A lone histidine sits among the glutamates of a largely helical patch on the target, a pyridoxamine 5'-phosphate oxidase N-terminal domain-containing protein from the Microgenomates group. The binder is a nanobody. Every structure and outcome here comes from computer prediction, with no experimental check.

Target: MTDTKDLQTSSDNKVTMAELKEVVLDTLRDGIVVNIATTRDNQPWVAAMIYVYDQDFNLYWLTRETTRHSEEIADNPKVAANITAVQENGKARQLQITGEAHLCEDQEISVQIEEKYHERHKEFKNKTLEELAVEVKRYKLYKLETDKIFVTHEALWGHERLEYTP

Starting nanobody: QVQLQESGGGLVQPGGSLRLSCAASGSLALYYLAGWYRQPPGKQREWVATITTKGNTAYADSVKGRFAISRDNAKNTVYLQMNDLKPEDTAVYYCNAASFNADSWGQGTQVTVSS

Computed backbone of the complex, before any changes:
């Protein structure tokens, strides 16, 4: 059931929360890479990673704890994320997401997400099971617990950012 | 974190077979990868075989065609069927269950292939 409690109005259109949710899901499905913004000492940093998502619109990625973005997350979990999907007509859909990122410690969620992540990796990057068996010891799974999502859909409402709160 | 216990090792003649079992103390379904490693005498531990939760497998070249890995998540057990054993297969065999946030190892079982 799509949520229609709050209406958002663009310059030329009204958009229900149900329609906005559909655009969010379509954009998450069509996107490949998330750009995660972190900060240290008032200096922003950004890193790009292949992601997966769950039914509550949380994002997950795998990375080493020793990367700059991982160290910055450990100091300050507040992050932003950007996902862009470009349609064949050259018009973009974009998600800007705020939330907090942490190591994912829930093992049941971890195995489900691990399966989804490898399906996407097989689709976009060919890795063998031998490579994966070596890499799993060095990579950790991170979760962005999504707070707010701002949605741009050039074809439907231009460049305005409409807020979707999951 | 599960505890893993290997069994089924022993002494066997060249050309013989053994089946190793690895029992997990908890839910093996929580571990995307399960596998076997071995440590030959005086050498470092080396990868032997891996199996995913969905049953996809991979093997080291030295054992391909002779060894078969399987897992039974309902019984929380991983198996390694070893056929056509050679003296160079002599090693301590370790069971491993792993995911991005967990890496558990058994204590090992000795396999000795000798005439």
């Amino acid at each position: 059931m799509t949520d229609t409690k709050d209406l958002q109005t663009s310059s030329d259109n009204k958009v229900t929360m149900a329609e906005l949710k559909e655009v969010v899901l379509d954009t998450l499905r069509d996107g490949i890479v998330v750009n995660i913004a972190t900060t240290r000492d008032n200096q922003p940093w950004v890193a790009a990673m292949i992601y997966v998502y769950d039914q509550d619109f949380n994002l997950y990625w795998l990375t080493r704890e020793t990367t700059r973005h991982s160290e910055e997350i450990a100091d300050n979990p507040k992050v932003a994320a950007n996902i862009t999907a470009v349609q064949e007509n050259g018009k973009a859909r974009q998600l800007q997401i705020t939330g907090e990122a942490h190591l994912c410690e829930d093992q049941e969620i971890s195995v489900q997400i691990e399966e989804k992540y490898h399906e996407r990796h097989k689709e976009f990057k060919n890795k063998t099971l031998e490579e994966l068996a070596v890499e799993v010891k060095r990579y950790k799974l991170y979760k962005l617990e999504t707070d707010k999502i701002f949605v741009t859909h050039e074809a439907l409402w231009g460049h305005e950012r409409l807020e979707y709160t999951p | 974190q599960v505890q893993l216990q290997e069994s089924g090792g022993g002494l066997v003649q060249p050309g013989g077979s053994l089946r190793l079992s690895c029992a997990a103390s908890g839910s093996l379904a929580l571990y995307y990868l399960a596998g076997w490693y071995r440590q030959p005498p005086g050498k470092q531990r080396e990868w032997v075989a891996t199996i995913t939760t969905k049953g996809n497998t991979a093997y080291a070249d030295s054992v391909k065609g002779r060894f078969a890995i399987s897992r039974d998540n309902a019984k929380n057990t991983v198996y390694l069927q070893m056929n056509d054993l050679k003296p160079e297969d002599t090693a301590v065999y370790y069971c491993n269950a792993a995911s991005f946030n967990a890496d558990s190892w058994g204590q090992g079982t000795q396999v000795t292939v000798s005439s």

Numbering runs sequentially along each chain, with no antibody scheme. The histidine is target H118, and the other target residues discussed are L62 and those from C104 upward. Mutations are always in the binder, and each mutant is built on and compared with the baseline, the best design so far.

## Mutant 1

Q: What do L33→Y in CDR1 and K54→R in CDR2 do?

A: Predicted binding is improved, and this becomes the baseline. L33 touched only target A133 and V136. Tyrosine keeps both, reaches L132 and hydrogen-bonds to E114 and H118, plausibly suiting a spot that is part greasy, part polar. Position 54 moves its salt bridge from target E119 to E115. This mutant cannot separate the two effects.

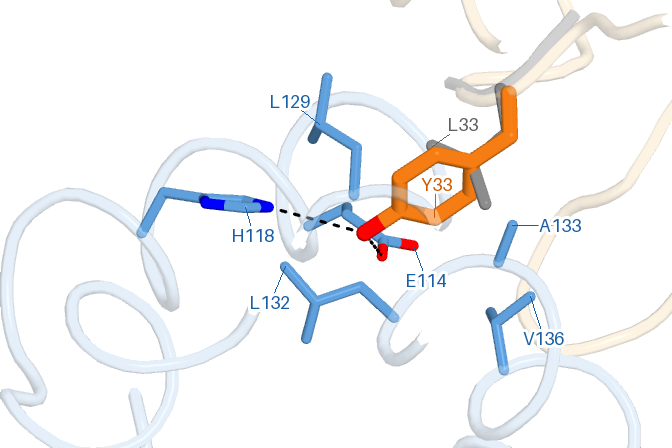
L33→Y near target E114, H118 and V136, with the old side chain gray, the new one orange and target residues blue. The close-ups each come from a single predicted structure, whose polar contacts are dashed; only those that persist from model to model count as bonds in the text.

## Mutant 2

Q: How do L30→F and Y33→H in CDR1 fare with N96→R and A102→T in CDR3?

A: The mutant comes out far behind in the prediction. The model cannot place it reliably, so its contacts are unknown. Shortening the well-connected Y33 is one suspect among four.

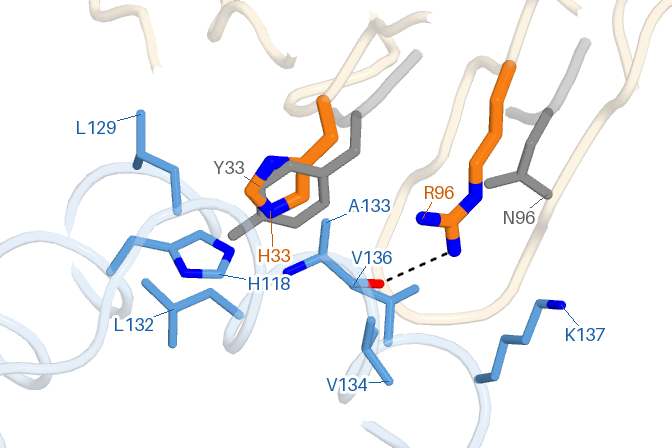
Y33→H and N96→R near target H118, V136 and K137.

## Mutant 3

Q: What happens with F100→R alone, in CDR3?

A: It is predicted to bind far better and becomes the baseline. Phenylalanine lay against target L62, V136, L141 and the acidic E114. Arginine keeps those three hydrophobic contacts, forms a salt bridge with E114 and hydrogen-bonds to the Y139 backbone, while its own backbone bonds to K140. Its long stem and charged tip apparently satisfy both sides of this pocket.

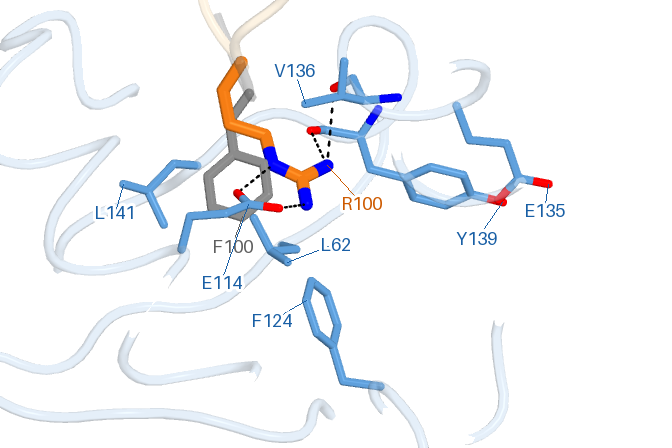
F100→R among target L62, E114, V136 and Y139.

## Mutant 4

Q: What of R54→K and A58→F in CDR2, with S99→Q and R100→I in CDR3?

A: Predicted binding is greatly reduced. No trustworthy arrangement emerges. Isoleucine cannot supply R100's salt bridge to target E114, a likely cost, though the other mutations may contribute.

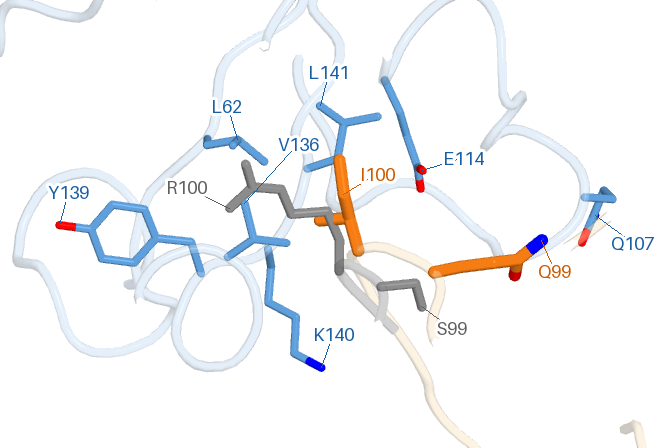
R100→I and S99→Q near target Q107, E114 and Y139.

## Mutant 5

Q: Suppose two polar residues turn hydrophobic, through R54→L and S99→I?

A: The result is far inferior by the score. L54 still touches target E115, and I99 meets S110, V111 and E114, where serine made little contact. However, binder Y32 and N101 lose hydrogen bonds to E115 and S110. Greasy groups beside glutamates may be a poor trade.

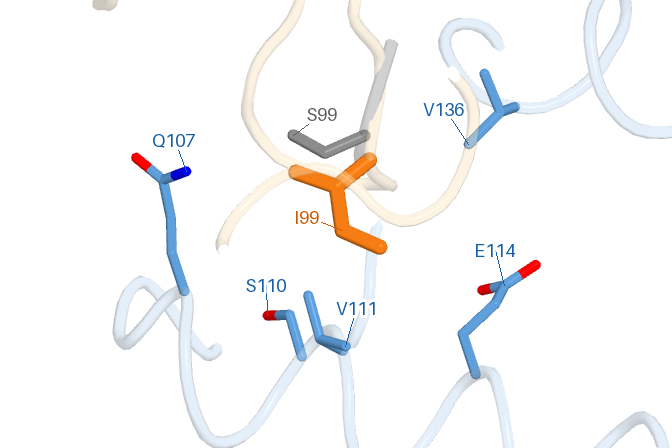
S99→I beside target S110, V111 and E114.

## Mutant 6

Q: Where do Y32→F and Y33→L in CDR1 lead, alongside T53→F and N56→I in CDR2?

A: This mutant is predicted to bind much worse. Without their hydroxyls, positions 32 and 33 lose hydrogen bonds to target E114, E115 and H118. F53 gains contact with V111 and E114, and I56 with L129, but apparently this does not compensate.

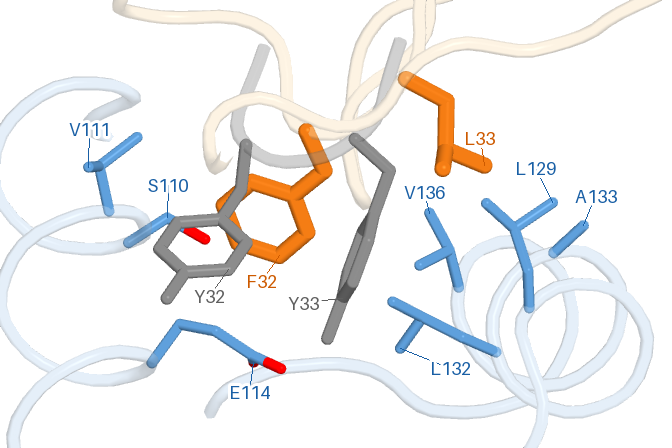
Y33→L and Y32→F near target V111, E114 and V136.

## Mutant 7

Q: What does Y33→K do by itself?

A: Predicted binding is sharply reduced. The complex is too uncertain to interpret. Lysine could in principle pair with target E114, but it lacks the broad ring that lay against L132, A133 and V136.

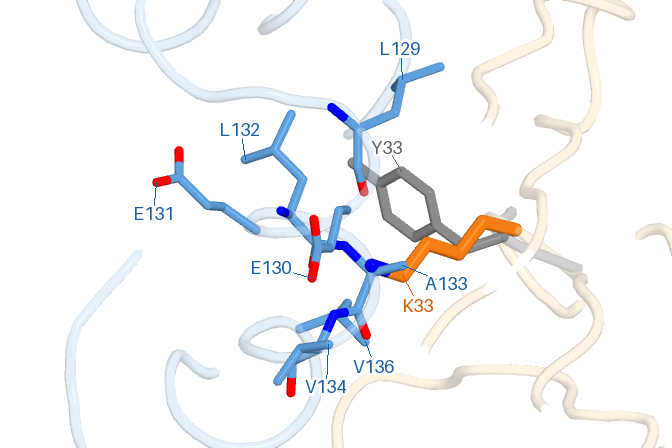
Y33→K, laid onto the baseline's pose, near target L132, A133 and V136.

## Mutant 8

Q: And next door, Y32→N?

A: It comes out behind in the prediction. Tyrosine spanned target E114, E115 and H118, hydrogen-bonding to E115. Asparagine touches only V111 and E114, which suggests that polarity needs sufficient reach here.

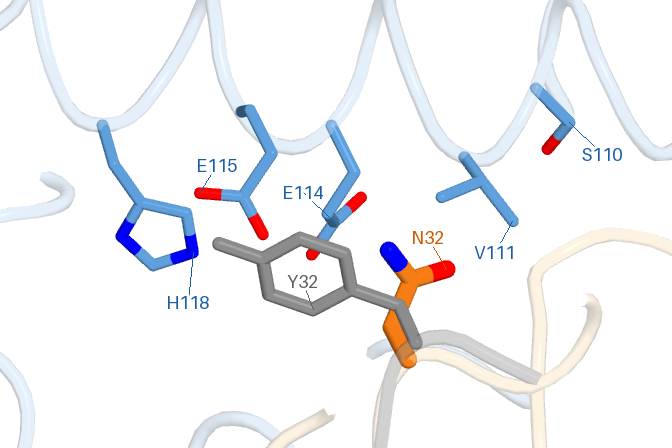
Y32→N beside target V111, E114, E115 and H118.

## Mutant 9

Q: How does L30→R combine with R100→Q and the CDR2 mutations T50→L and T52→Y?

A: The combination is far inferior by the score. Its placement is unreliable. Glutamine lacks the charge to pair with target E114, and both threonines beside L129 have grown, so several causes are possible.

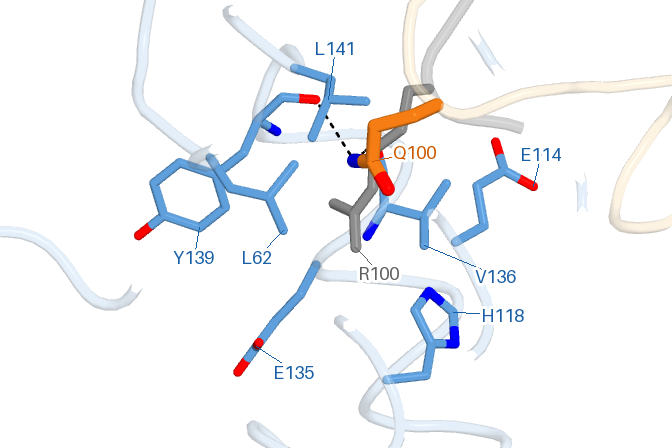
R100→Q near target L62, E114 and Y139.

## Mutant 10

Q: What follows from L30→V, T57→D in CDR2, and R100→M and N101→K in CDR3?

A: The mutant is predicted to bind far worse. Methionine retains target L62, V136 and L141 but loses the salt bridge and backbone bonds, so filling the pocket seems insufficient. V30 loses target E108, K101 trades S110 for E105, and D57 stays peripheral. Binder Y32 and Y33 also lose their bonds to the glutamates.

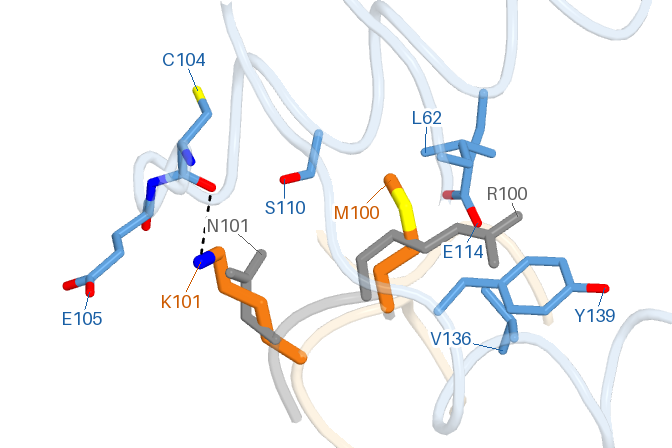
R100→M and N101→K near target E105, E114 and V136.

## Mutant 11

Q: What does a large ring do in CDR3, with A98→W?

A: Predicted binding is heavily reduced. Alanine only grazed target V136, whereas tryptophan covers A133, V136 and K137. Yet binder Y33 loses A133, and R100 loses its bonds to Y139 and K140. The ring probably crowds its neighbours.

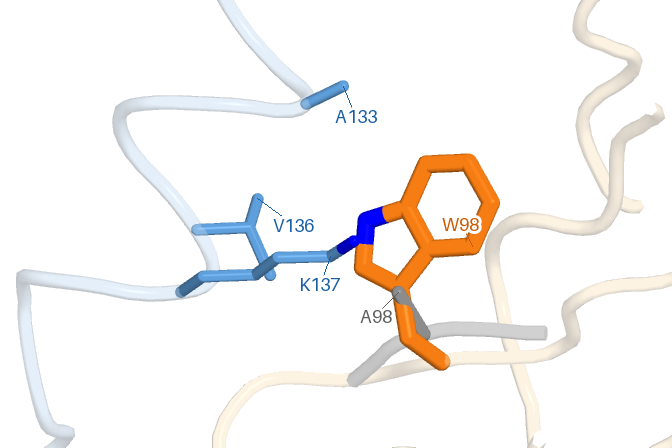
A98→W against target A133, V136 and K137.

## Mutant 12

Q: And A98→F, with A29→G in CDR1 and N56→S and A58→S in CDR2?

A: This one is inferior by the score. F98 touches target A133 and V136, while binder Y33 again loses A133 and R100 its bond to K140. The other mutations leave their own contacts unchanged, so crowding is a reasonable guess.

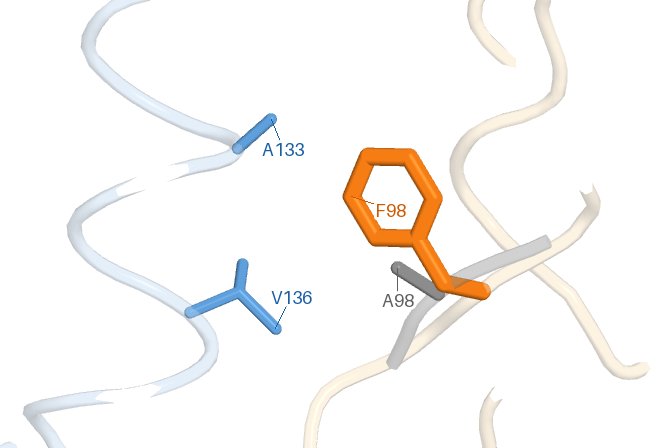
A98→F against target A133 and V136.

## Mutant 13

Q: What about R54→K with A98→V, S99→N and D103→E in CDR3?

A: The mutant comes out ahead in the prediction and becomes the baseline. Valine reaches target A133, V136 and K137, seemingly small enough to leave binder Y33 and R100 in place. N99 gains a hydrogen bond to Q107, E103 keeps the salt bridge with K137, and K54 still touches E115. Binder N101 loses its bonds to C104 and S110. No single mutation can claim the gain.

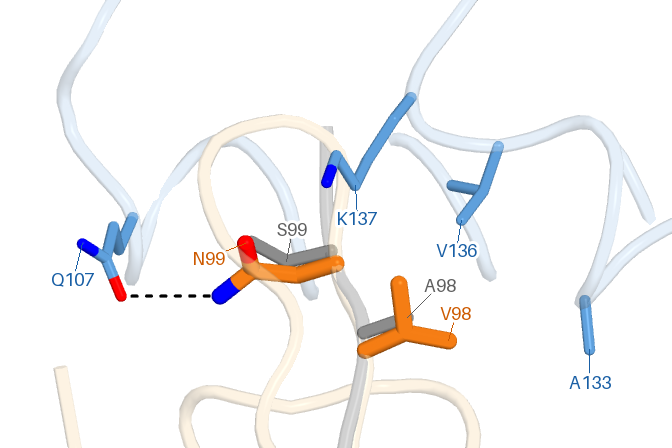
A98→V and S99→N near target Q107, A133, V136 and K137.

## Mutant 14

Q: How do Y32→F, Y33→L, K54→R and V98→A fare together?

A: They fall far behind in the prediction. F32 touches only target L132 and L33 only A133, giving up the tyrosines' hydrogen bonds. R54 shifts to H118, and A98 hardly reaches V136. The last two occurred in earlier baselines, which points toward the missing tyrosines.

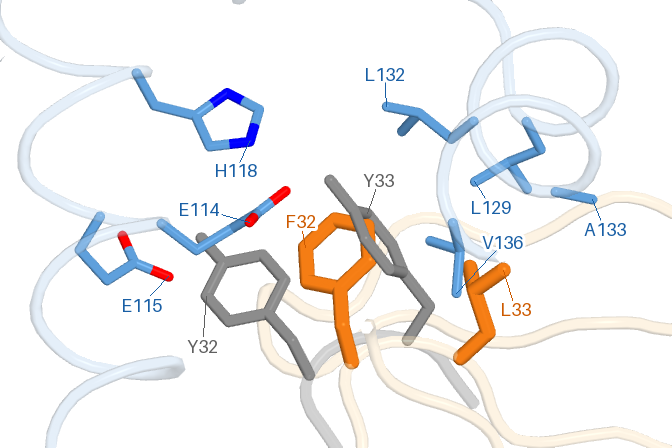
Y33→L and Y32→F near target E114, H118, L132 and A133.

## Mutant 15

Q: What comes of Y33→F, T52→Y, N99→S and R100→F?

A: Predicted binding is greatly reduced. The model settles on no dependable complex. Both side chains that bonded to target E114 have lost their polar tips, a plausible but unisolated cause.

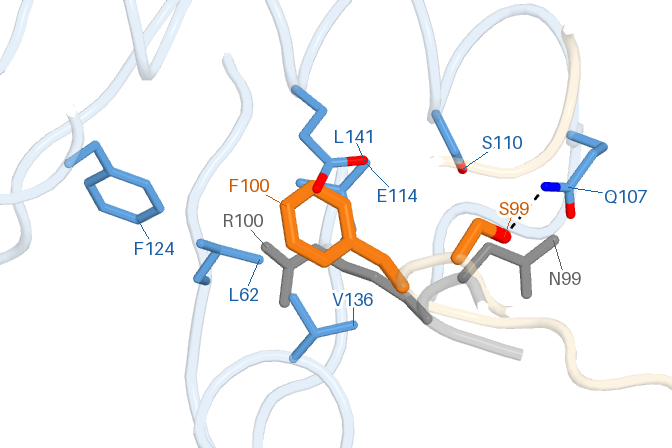
R100→F and N99→S near target L62, Q107 and E114.

## Mutant 16

Q: What if Y32→G removes a side chain altogether?

A: It is predicted to bind far worse. Glycine merely brushes target V111, giving up E114, E115 and H118. A new bond from binder R100 to S110 apparently cannot replace the ring, and glycine may also loosen the loop.

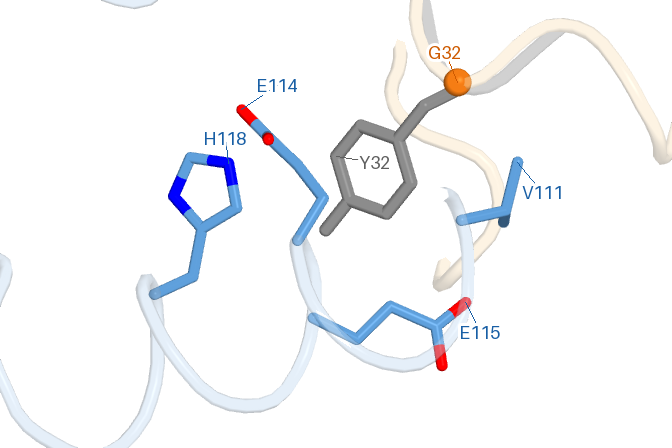
Y32→G near target V111, E114, E115 and H118.

## Mutant 17

Q: What does Y33→L do alone?

A: The mutant is far inferior by the score. Leucine keeps target L132, A133 and V136 but loses the hydrogen bonds to E114 and H118, and binder Y32 slips off E115 and H118. Tyrosine thus matters in its own right, probably by both bonding and steadying its neighbour.

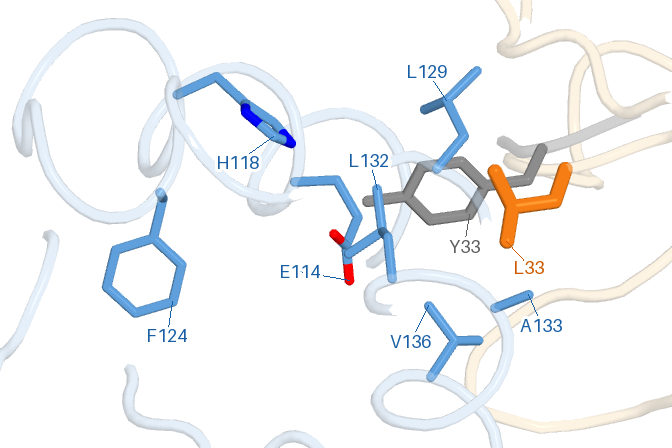
Y33→L near target E114, H118, L132 and V136.

## What the target wants

The best design is mutant 13, which carries L33→Y, A98→V, S99→N, F100→R and D103→E relative to the start. It is predicted to bind far better than the starting nanobody, with a confidently modelled interface.

Final nanobody: QVQLQESGGGLVQPGGSLRLSCAASGSLALYYYAGWYRQPPGKQREWVATITTKGNTAYADSVKGRFAISRDNAKNTVYLQMNDLKPEDTAVYYCNAVNRNAESWGQGTQVTVSS

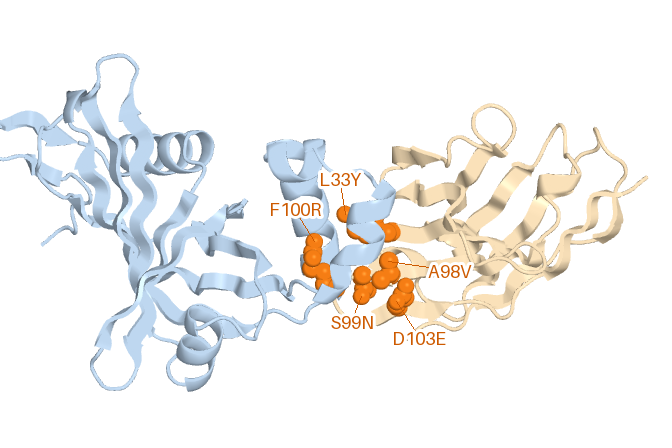
The final complex, with the target pale blue, the binder pale orange and side chains that differ from the start as orange spheres.

The predictions favor side chains that combine a hydrophobic body with a polar tip at three binder positions. Arginine at 100 lies against target L62 and V136 while pairing with E114. Tyrosine at 33 covers L132, A133 and V136 and bonds to E114 and H118. Tyrosine at 32 reaches E115 and H118. Single mutations support all three.

With less certainty, they favor valine at 98, asparagine at 99 facing target Q107, and an acid at 103 facing K137. Either lysine or arginine serves at 54, and small residues at 50, 52 and 58 rest against target L129.

They disfavor large rings at 98, replacing either tyrosine, and removing the charge at 100. Extra hydrophobic contact is a poor bargain in these models when it costs the polar bonds around target E114, E115 and H118.